# A nanobody against the loops and strands of elongation factor 1-beta

A surface that mixes charge with exposed hydrocarbon poses a double problem: a binder must cover the nonpolar groups while repaying the polar ones for the water they lose. This site on elongation factor 1-beta, from the TACK group of archaea, presented an acidic loop, a loop bearing a phenylalanine, and strands carrying both aliphatic and polar side chains. All structures and effects described here are unverified computed predictions, not measurements.

Target sequence: MPAKVVATVKVLPEGDEVNLNELKEELKRALPSGLEIYRIDDEPIAFGLVALKVHVVMPADFEGGTSSLEDAFSKVKGVGQVEVELVRQVSL

Starting nanobody: QVQLVESGGGLVQAGGSLRLSCAASGFTVSSNVMAWYRQAPGKEREWVAAIFSGSDYTKYADSVKGRFTISRDNAKNTVYLQMNSLKPEDTAVYYCYVLQSPNYWGQGTQVTVSA

Predicted structure:
Amino acid sequence: MPAKVVATVKVLPEGDEVNLNELKEELKRALPSGLEIYRIDDEPIAFGLVALKVHVVMPADFEGGTSSLEDAFSKVKGVGQVEVELVRQVSL
Amino acid sequence: QVQLVESGGGLVQAGGSLRLSCAASGFTVSSNVMAWYRQAPGKEREWVAAIFSGSDYTKYADSVKGRFTISRDNAKNTVYLQMNSLKPEDTAVYYCYVLQSPNYWGQGTQVTVSA
Repeated sequence: MPAKVVATVKVLPEGDEVNLNELKEELKRALPSGLEIYRIDDEPIAFGLVALKVHVVMPADFEGGTSSLEDAFSKVKGVGQVEVELVRQVSL
Repeated sequence: QVQLVESGGGLVQAGGSLRLSCAASGFTVSSNVMAWYRQAPGKEREWVAAIFSGSDYTKYADSVKGRFTISRDNAKNTVYLQMNSLKPEDTAVYYCYVLQSPNYWGQGTQVTVSA
């Protein structure tokens, strides 16, 4: 089987009025084919801002790598900032 | 490399005004959450104001609401803090901050407000 990685993507809403549950559903819908979200964690940051830590399982050879994922998430309504924090190989 | 360079600090009498600038390089200020923090002698660094990415949404600490305004000029890649009605309690080193992984801080600029 091809090797897999987990990309942890930090998604910041564009303001504190963004409904986080709706944002999570939109991110799931925007996920490129061949990828899987295995967990989304809420991370309180500061100033009332809550980031979504989106943990995505992807093939190590996924076309476009994490850039394709970042691009897809950045187009979701209500997203202000997208940043890949960590990419790690997984033992499955 | 990410760099943040603050300027505009100085000595001012109570009731006066100052505008701080934070010139950024290595990233685009419009695409990142930017903030100002301050640290008075013997105290913890505290958040003052933030401007969000993707919008003009801003937030302020209660202690500065109505007196301070955060803004940005995307053409100059610069964030500002307009400080009006200054009080001696506002005396601190002011730091520019960008929310990334890792976070980055400027070197700080001293603001001193005399009675």

Residues are numbered sequentially along each chain, not by an antibody scheme. Every change was made in the binder, and each mutant was built on and compared with the incumbent, the best design up to that point.

In the starting model, binder residues V33, A35, Y37, W47 and A50 surrounded the target's F47. CDR2 faced the target's acidic loop, E14 to E17, while CDR3 reached the strands bearing its K10, L12, I45, Q81, E83 and E85.

## CDR2 and the pocket around the target's F47

For the F52V mutant, binding to the target probably deteriorated. The CDR2 phenylalanine had lain against the target's E14, G15 and L49, and with valine no reliable binding mode emerged. A short, branched side chain presumably could not span both the loop and the leucine. The starting design remained the incumbent.

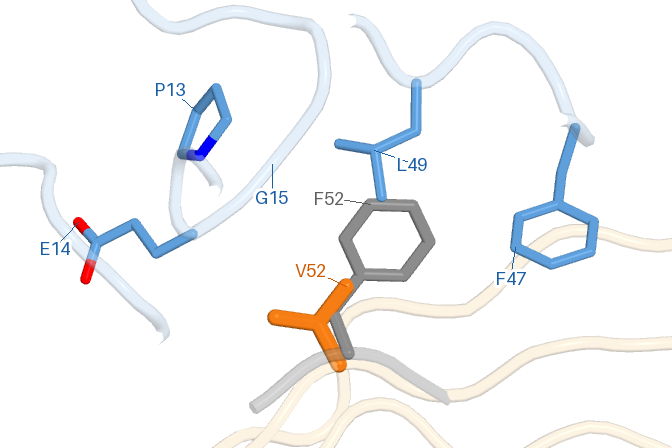
F52V laid onto the earlier pose, with the old side chain gray, the new one orange, and target residues including E14, G15 and L49 blue. Throughout, dashed lines are the polar contacts of just the one model drawn; the description keeps to bonds found in a majority of the models.

G54D is worth a look because it was predicted to impair binding. This CDR2 glycine had only grazed the target's E14 and G80, and the mutant could not be placed with confidence. Aspartate may have been repelled by that glutamate, or the turn may have needed glycine's flexibility.

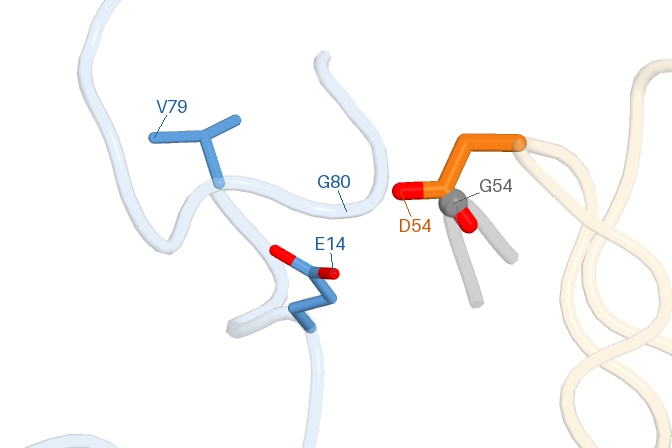
G54D beside the target's E14, V79 and G80.

The complex with S31D+F52H+K59R was predicted to be far less tight than the incumbent's. In the binder, S31 had brushed the target's Q81, F52 had covered its acidic loop, and K59 had formed a salt bridge with its D16 and a hydrogen bond to its F47 backbone. The mutant's pose was uncertain, and no single change could be blamed.

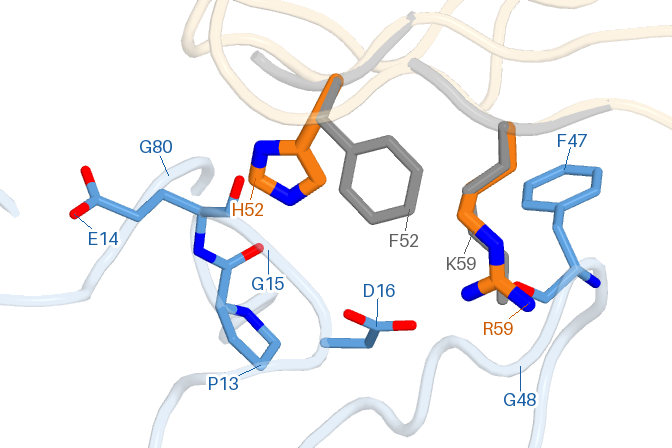
F52H+K59R laid onto the earlier pose, near the target's E14, G15, D16 and F47.

Judged against the incumbent, A35F conferred greatly diminished predicted binding. The binder's alanine had helped line the pocket for the target's F47. No dependable complex was modelled, plausibly because the new ring filled the space that the target's ring needed.

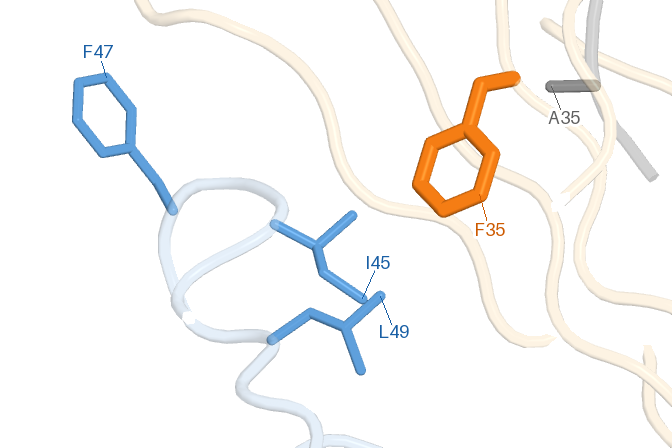
A35F with the target's I45, F47 and L49.

For the S55K mutant, binding probably weakened. The CDR2 serine had hydrogen-bonded to the backbone of the target's E14, and with lysine the pose became uncertain. A positive charge near an acidic loop apparently did not replace a short, well-placed hydroxyl. The starting design still stood.

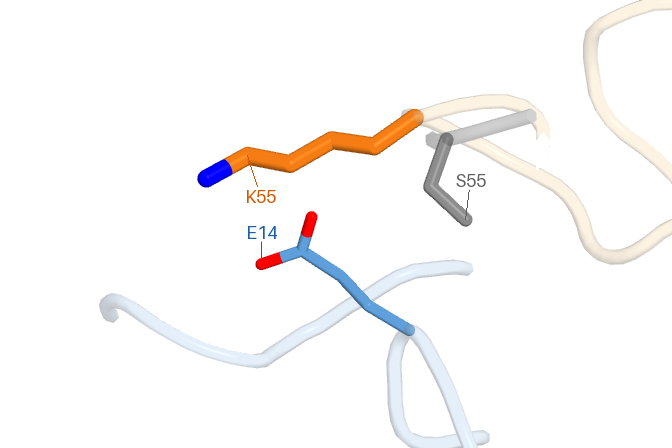
S55K next to the target's E14.

## Along the target's strand from G80 to E85

S53A deserves attention because it was predicted to improve binding greatly. The CDR2 serine had hydrogen-bonded to the target's G80 backbone and to its Q81. Alanine simply rested against both, while the binder's N32 gained a hydrogen bond and packing with that glutamine. A hydroxyl must shed water to bond at an interface, and this one may have cost more than it returned, or kept N32 from a better arrangement. The mutant became the incumbent.

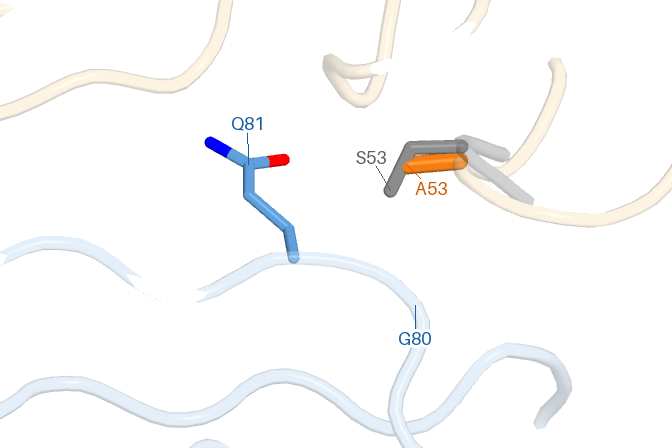
S53A against the target's G80 and Q81.

The complex with S101R was predicted to be less tight than the incumbent's. The CDR3 serine had hydrogen-bonded to the target's K10 and E85. Arginine kept the main-chain bond to the target's E83 and still lay against E85, but bonded to its backbone, formed no salt bridge and lost K10. A small hydroxyl, able to both donate and accept, seemed better suited to these opposite charges.

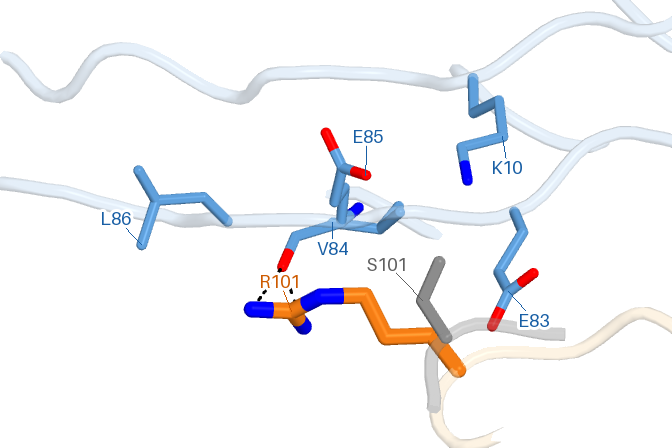
S101R among the target's K10, E83 and E85.

Relative to the incumbent, G54P conferred much weaker predicted binding. Proline pressed on the target's G80, which glycine had hardly touched, but the binder's A53 lost that contact and its N32 lost its hold on the target's Q81. Together with G54D, this suggested that the turn needed glycine's small size or backbone freedom.

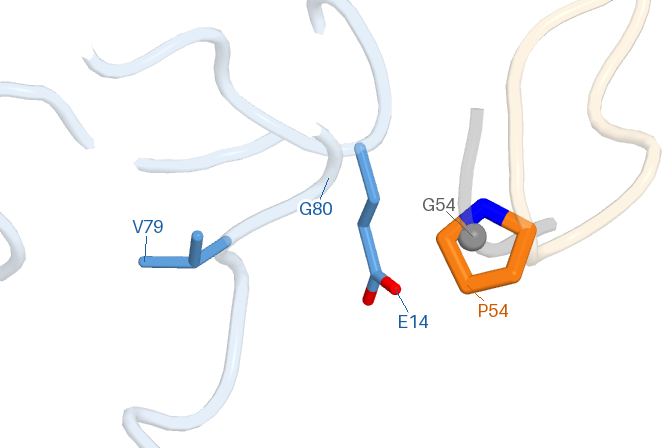
G54P beside the target's E14, V79 and G80.

## Opposite the acidic loop

For the F52L+Y57S+L99T mutant, binding probably deteriorated sharply. The binder's L52 left the target's E14, G15 and L49 for its F47. S57 made no lasting contact, whereas tyrosine had covered the target's G15 to E17 and hydrogen-bonded to D16. In CDR3, T99 kept the target's L12 and Q81 but lost I45. The binder's S55 and K59 also lost their hydrogen bonds to the target's backbone, and new bonds from CDR3 to the target's K10 evidently did not compensate.

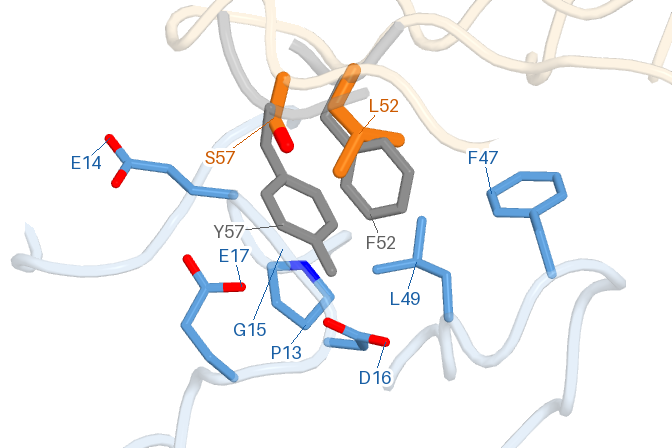
F52L+Y57S facing the target's P13 to E17, F47 and L49.

S31V+A53V+K59R is worth a look because it was predicted to impair binding severely. The binder's S31 had skimmed the target's G80 and Q81, A53 had sat against them, and K59 had linked the target's D16 and F47. No trustworthy pose remained. Valine may have crowded position 53, or arginine may have fitted poorly despite conserving the charge, but neither was tested alone.

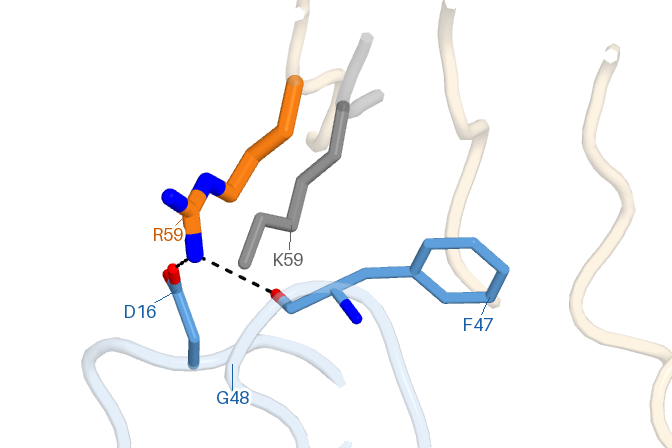
K59R near the target's D16, F47 and G48.

The complex with F52K+S101Q was predicted to be far weaker than the incumbent's. The changes replaced both the binder's ring over the target's E14, G15 and L49 and its hydroxyl between the target's K10 and E85. The model settled on no convincing arrangement, and either loss might have been responsible.

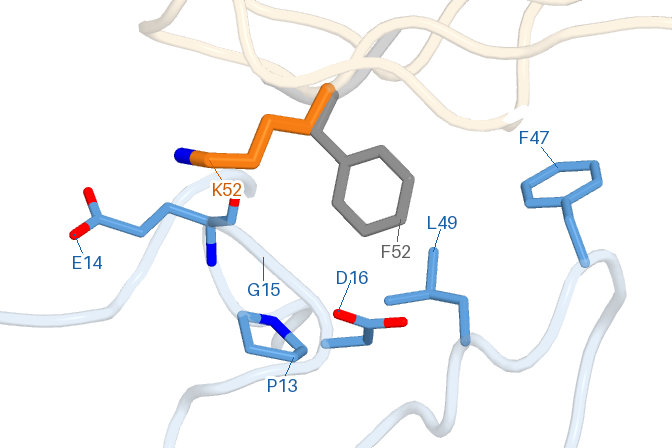
F52K laid onto the earlier pose, near the target's E14, G15, D16 and L49.

Judged against the incumbent, S55Y conferred greatly diminished predicted binding, and the mutant could not be positioned reliably. Tyrosine retains a hydroxyl, but probably held it too far out to reproduce serine's bond to the target's E14 backbone. As with lysine, length seemed to be the difficulty. The S53A design remained the incumbent.

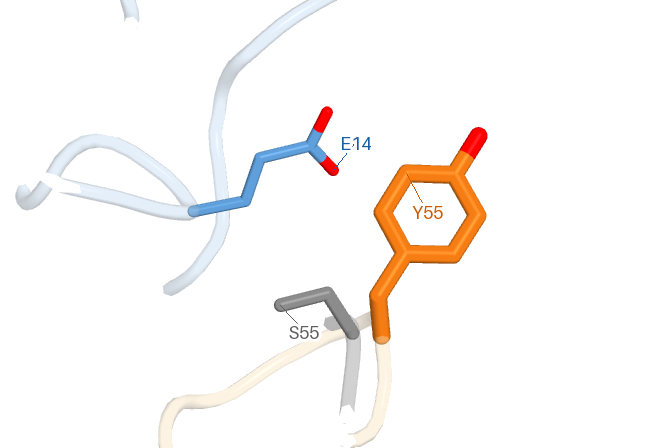
S55Y next to the target's E14.

## The three CDRs around the target's Q81 and L49

For the N32W+Q100R mutant, binding probably improved. In CDR1, tryptophan gave up asparagine's hydrogen bond to the target's Q81 but lay across both Q81 and E83, whose methylene groups can support a broad ring. In CDR3, R100 only brushed the target's E83, while the binder's K59 stopped packing against the target's F47. The contacts pointed to the tryptophan, although arginine's charge might also have helped on this acidic surface. Both changes were carried forward.

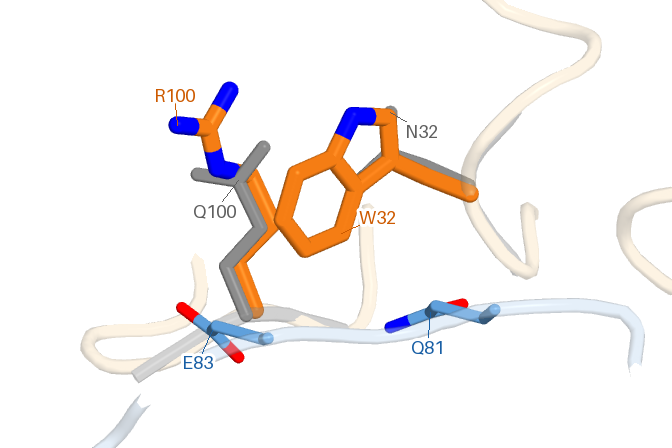
N32W+Q100R with the target's Q81 and E83.

F52Y deserves attention because it was predicted to improve binding. Tyrosine preserved the ring's contacts with the target's E14, G15 and L49, added F47, and hydrogen-bonded to D16. The binder's V33 also reached the target's L49, although its A53 slipped from the target's G80. Unlike valine, tyrosine seemed to retain the aromatic cover while supplying a donor for a nearby carboxylate. This mutant became the incumbent.

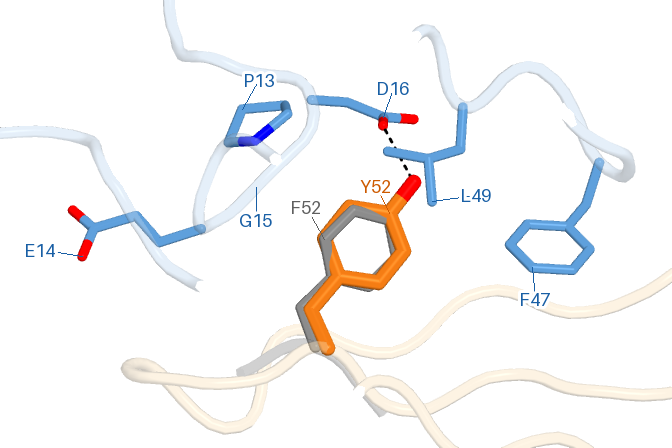
F52Y amid the target's E14, G15, D16, F47 and L49.

The complex with V33I+L99I was predicted to be about as tight as the incumbent's. The two binder residues traded partners: position 33 moved from the target's F47 to its L12, and position 99 did the reverse. Both kept their main-chain bonds to the target's Q81, while the binder's S101 lost a hydrogen bond to the target's E83. The same nonpolar patch stayed covered, which may explain the tie. The incumbent was retained.

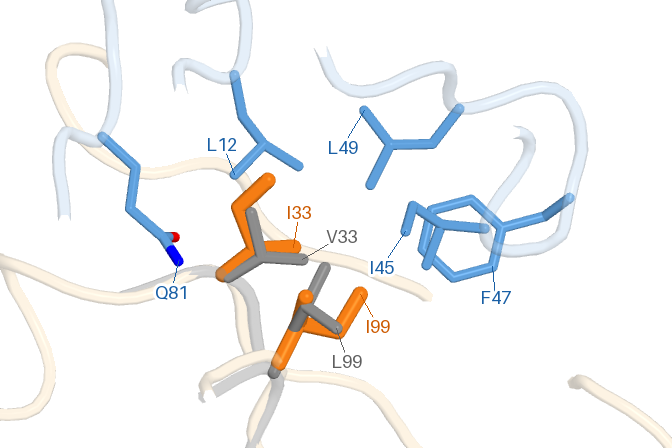
V33I+L99I against the target's L12, I45, F47, L49 and Q81.

Relative to the incumbent, V33I+Y52A+S101E conferred much weaker predicted binding, with no credible pose. V33I had been tolerated in the previous mutant, so suspicion fell on the other changes. Alanine removed the binder's ring from the acidic loop, and glutamate put a negative charge where serine had bonded to the target's E83 and E85.

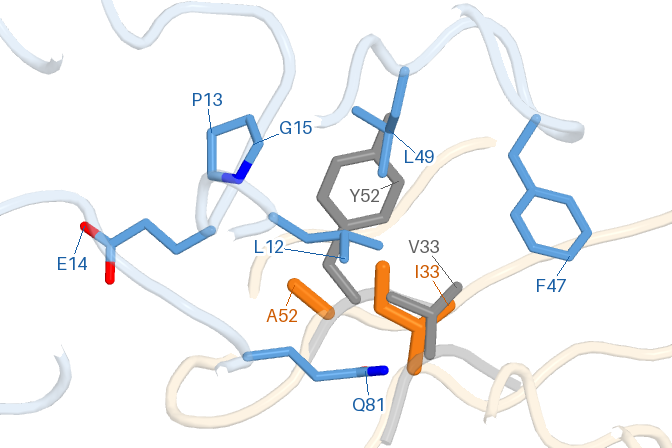
V33I+Y52A near the target's L12, E14, G15, F47 and L49.

For the A53P mutant, binding probably deteriorated sharply. Proline packed against the target's G80, which alanine by then only grazed, and the binder's A35 and Y37 gained contact with the target's F47. However, the binder's V33, Y52 and S55 lost packing with the target's L49, F47 and E14, respectively. The rigid ring may have distorted CDR2 and shifted its neighbors.

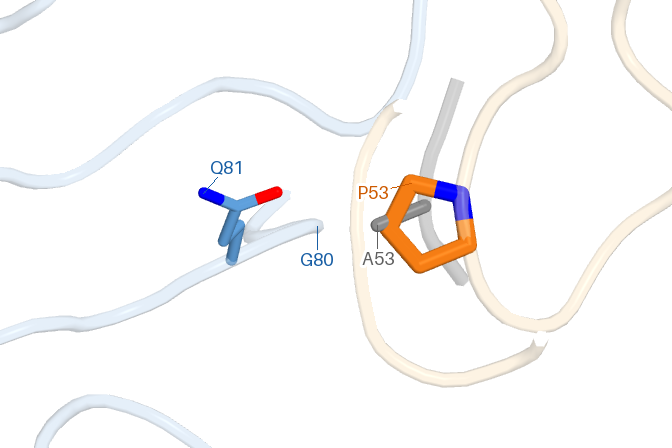
A53P beside the target's G80 and Q81.

S31D+W32Y+A53P is worth a look because it was predicted to impair binding severely. The binder gained an acid where serine had brushed the target's Q81, and a smaller ring where tryptophan had covered Q81 and E83. No reliable pose was found. Since A53P alone had been very damaging in the model, little could be inferred about its companions.

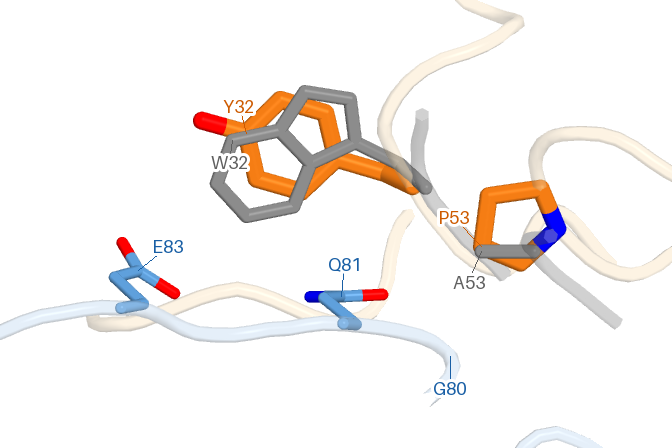
W32Y+A53P with the target's G80, Q81 and E83.

The complex with S30R+L99I+N103D was predicted to be tighter than the incumbent's. Neither position 30 in CDR1 nor 103 in CDR3 held a lasting contact before or after. The binder's I99 exchanged the target's L12 for F47, keeping I45 and the main-chain bond to Q81. The binder's A53 regained the target's G80, while its S101 lost a hydrogen bond to the target's E83. These contacts did not clearly explain the gain, and all three changes were carried forward together.

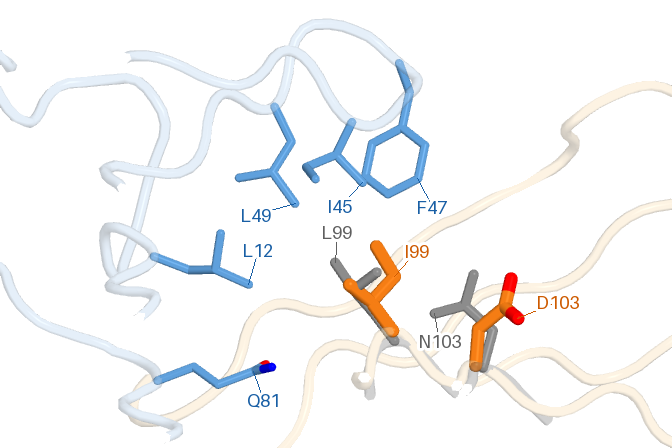
L99I+N103D with the target's L12, I45, F47, L49 and Q81.

## The whole interface

The best design overall combined S30R+N32W+F52Y+S53A+L99I+Q100R+N103D. Its interface was modelled with confidence, and it was predicted to bind far better than the starting nanobody.

Final sequence: QVQLVESGGGLVQAGGSLRLSCAASGFTVRSWVMAWYRQAPGKEREWVAAIYAGSDYTKYADSVKGRFTISRDNAKNTVYLQMNSLKPEDTAVYYCYVIRSPDYWGQGTQVTVSA

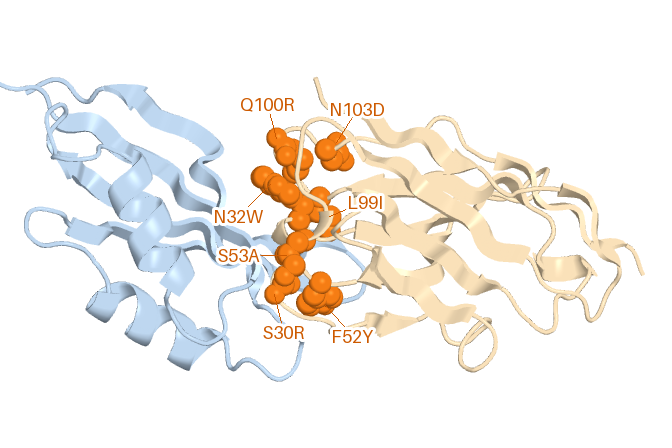
The final complex, with the target pale blue, the binder pale orange, and side chains that differ from the start as orange spheres.

Against the target's acidic loop, the predictions favored aromatic cover with well-placed donors: binder Y52 and Y57 bonding to the target's D16, K59 pairing with the same carboxylate, and a short S55 reaching the E14 backbone. The target's I45, F47 and L49 suited nonpolar partners, including binder V33, W47, A50 and an aliphatic residue at 99, with position 35 left small.

Along the target's G80 to E85 strand, the favored binder had alanine at 53, glycine at 54, serine at 101, and main-chain bonds from positions 33, 99 and 101. Tryptophan at 32 fitted there too, although its benefit was never isolated. The predictions argued against proline at binder positions 53 and 54, bulk at 35 and 55, loss of the ring at 52, and charged replacements at 54, 55 or 101, even where the charge looked complementary.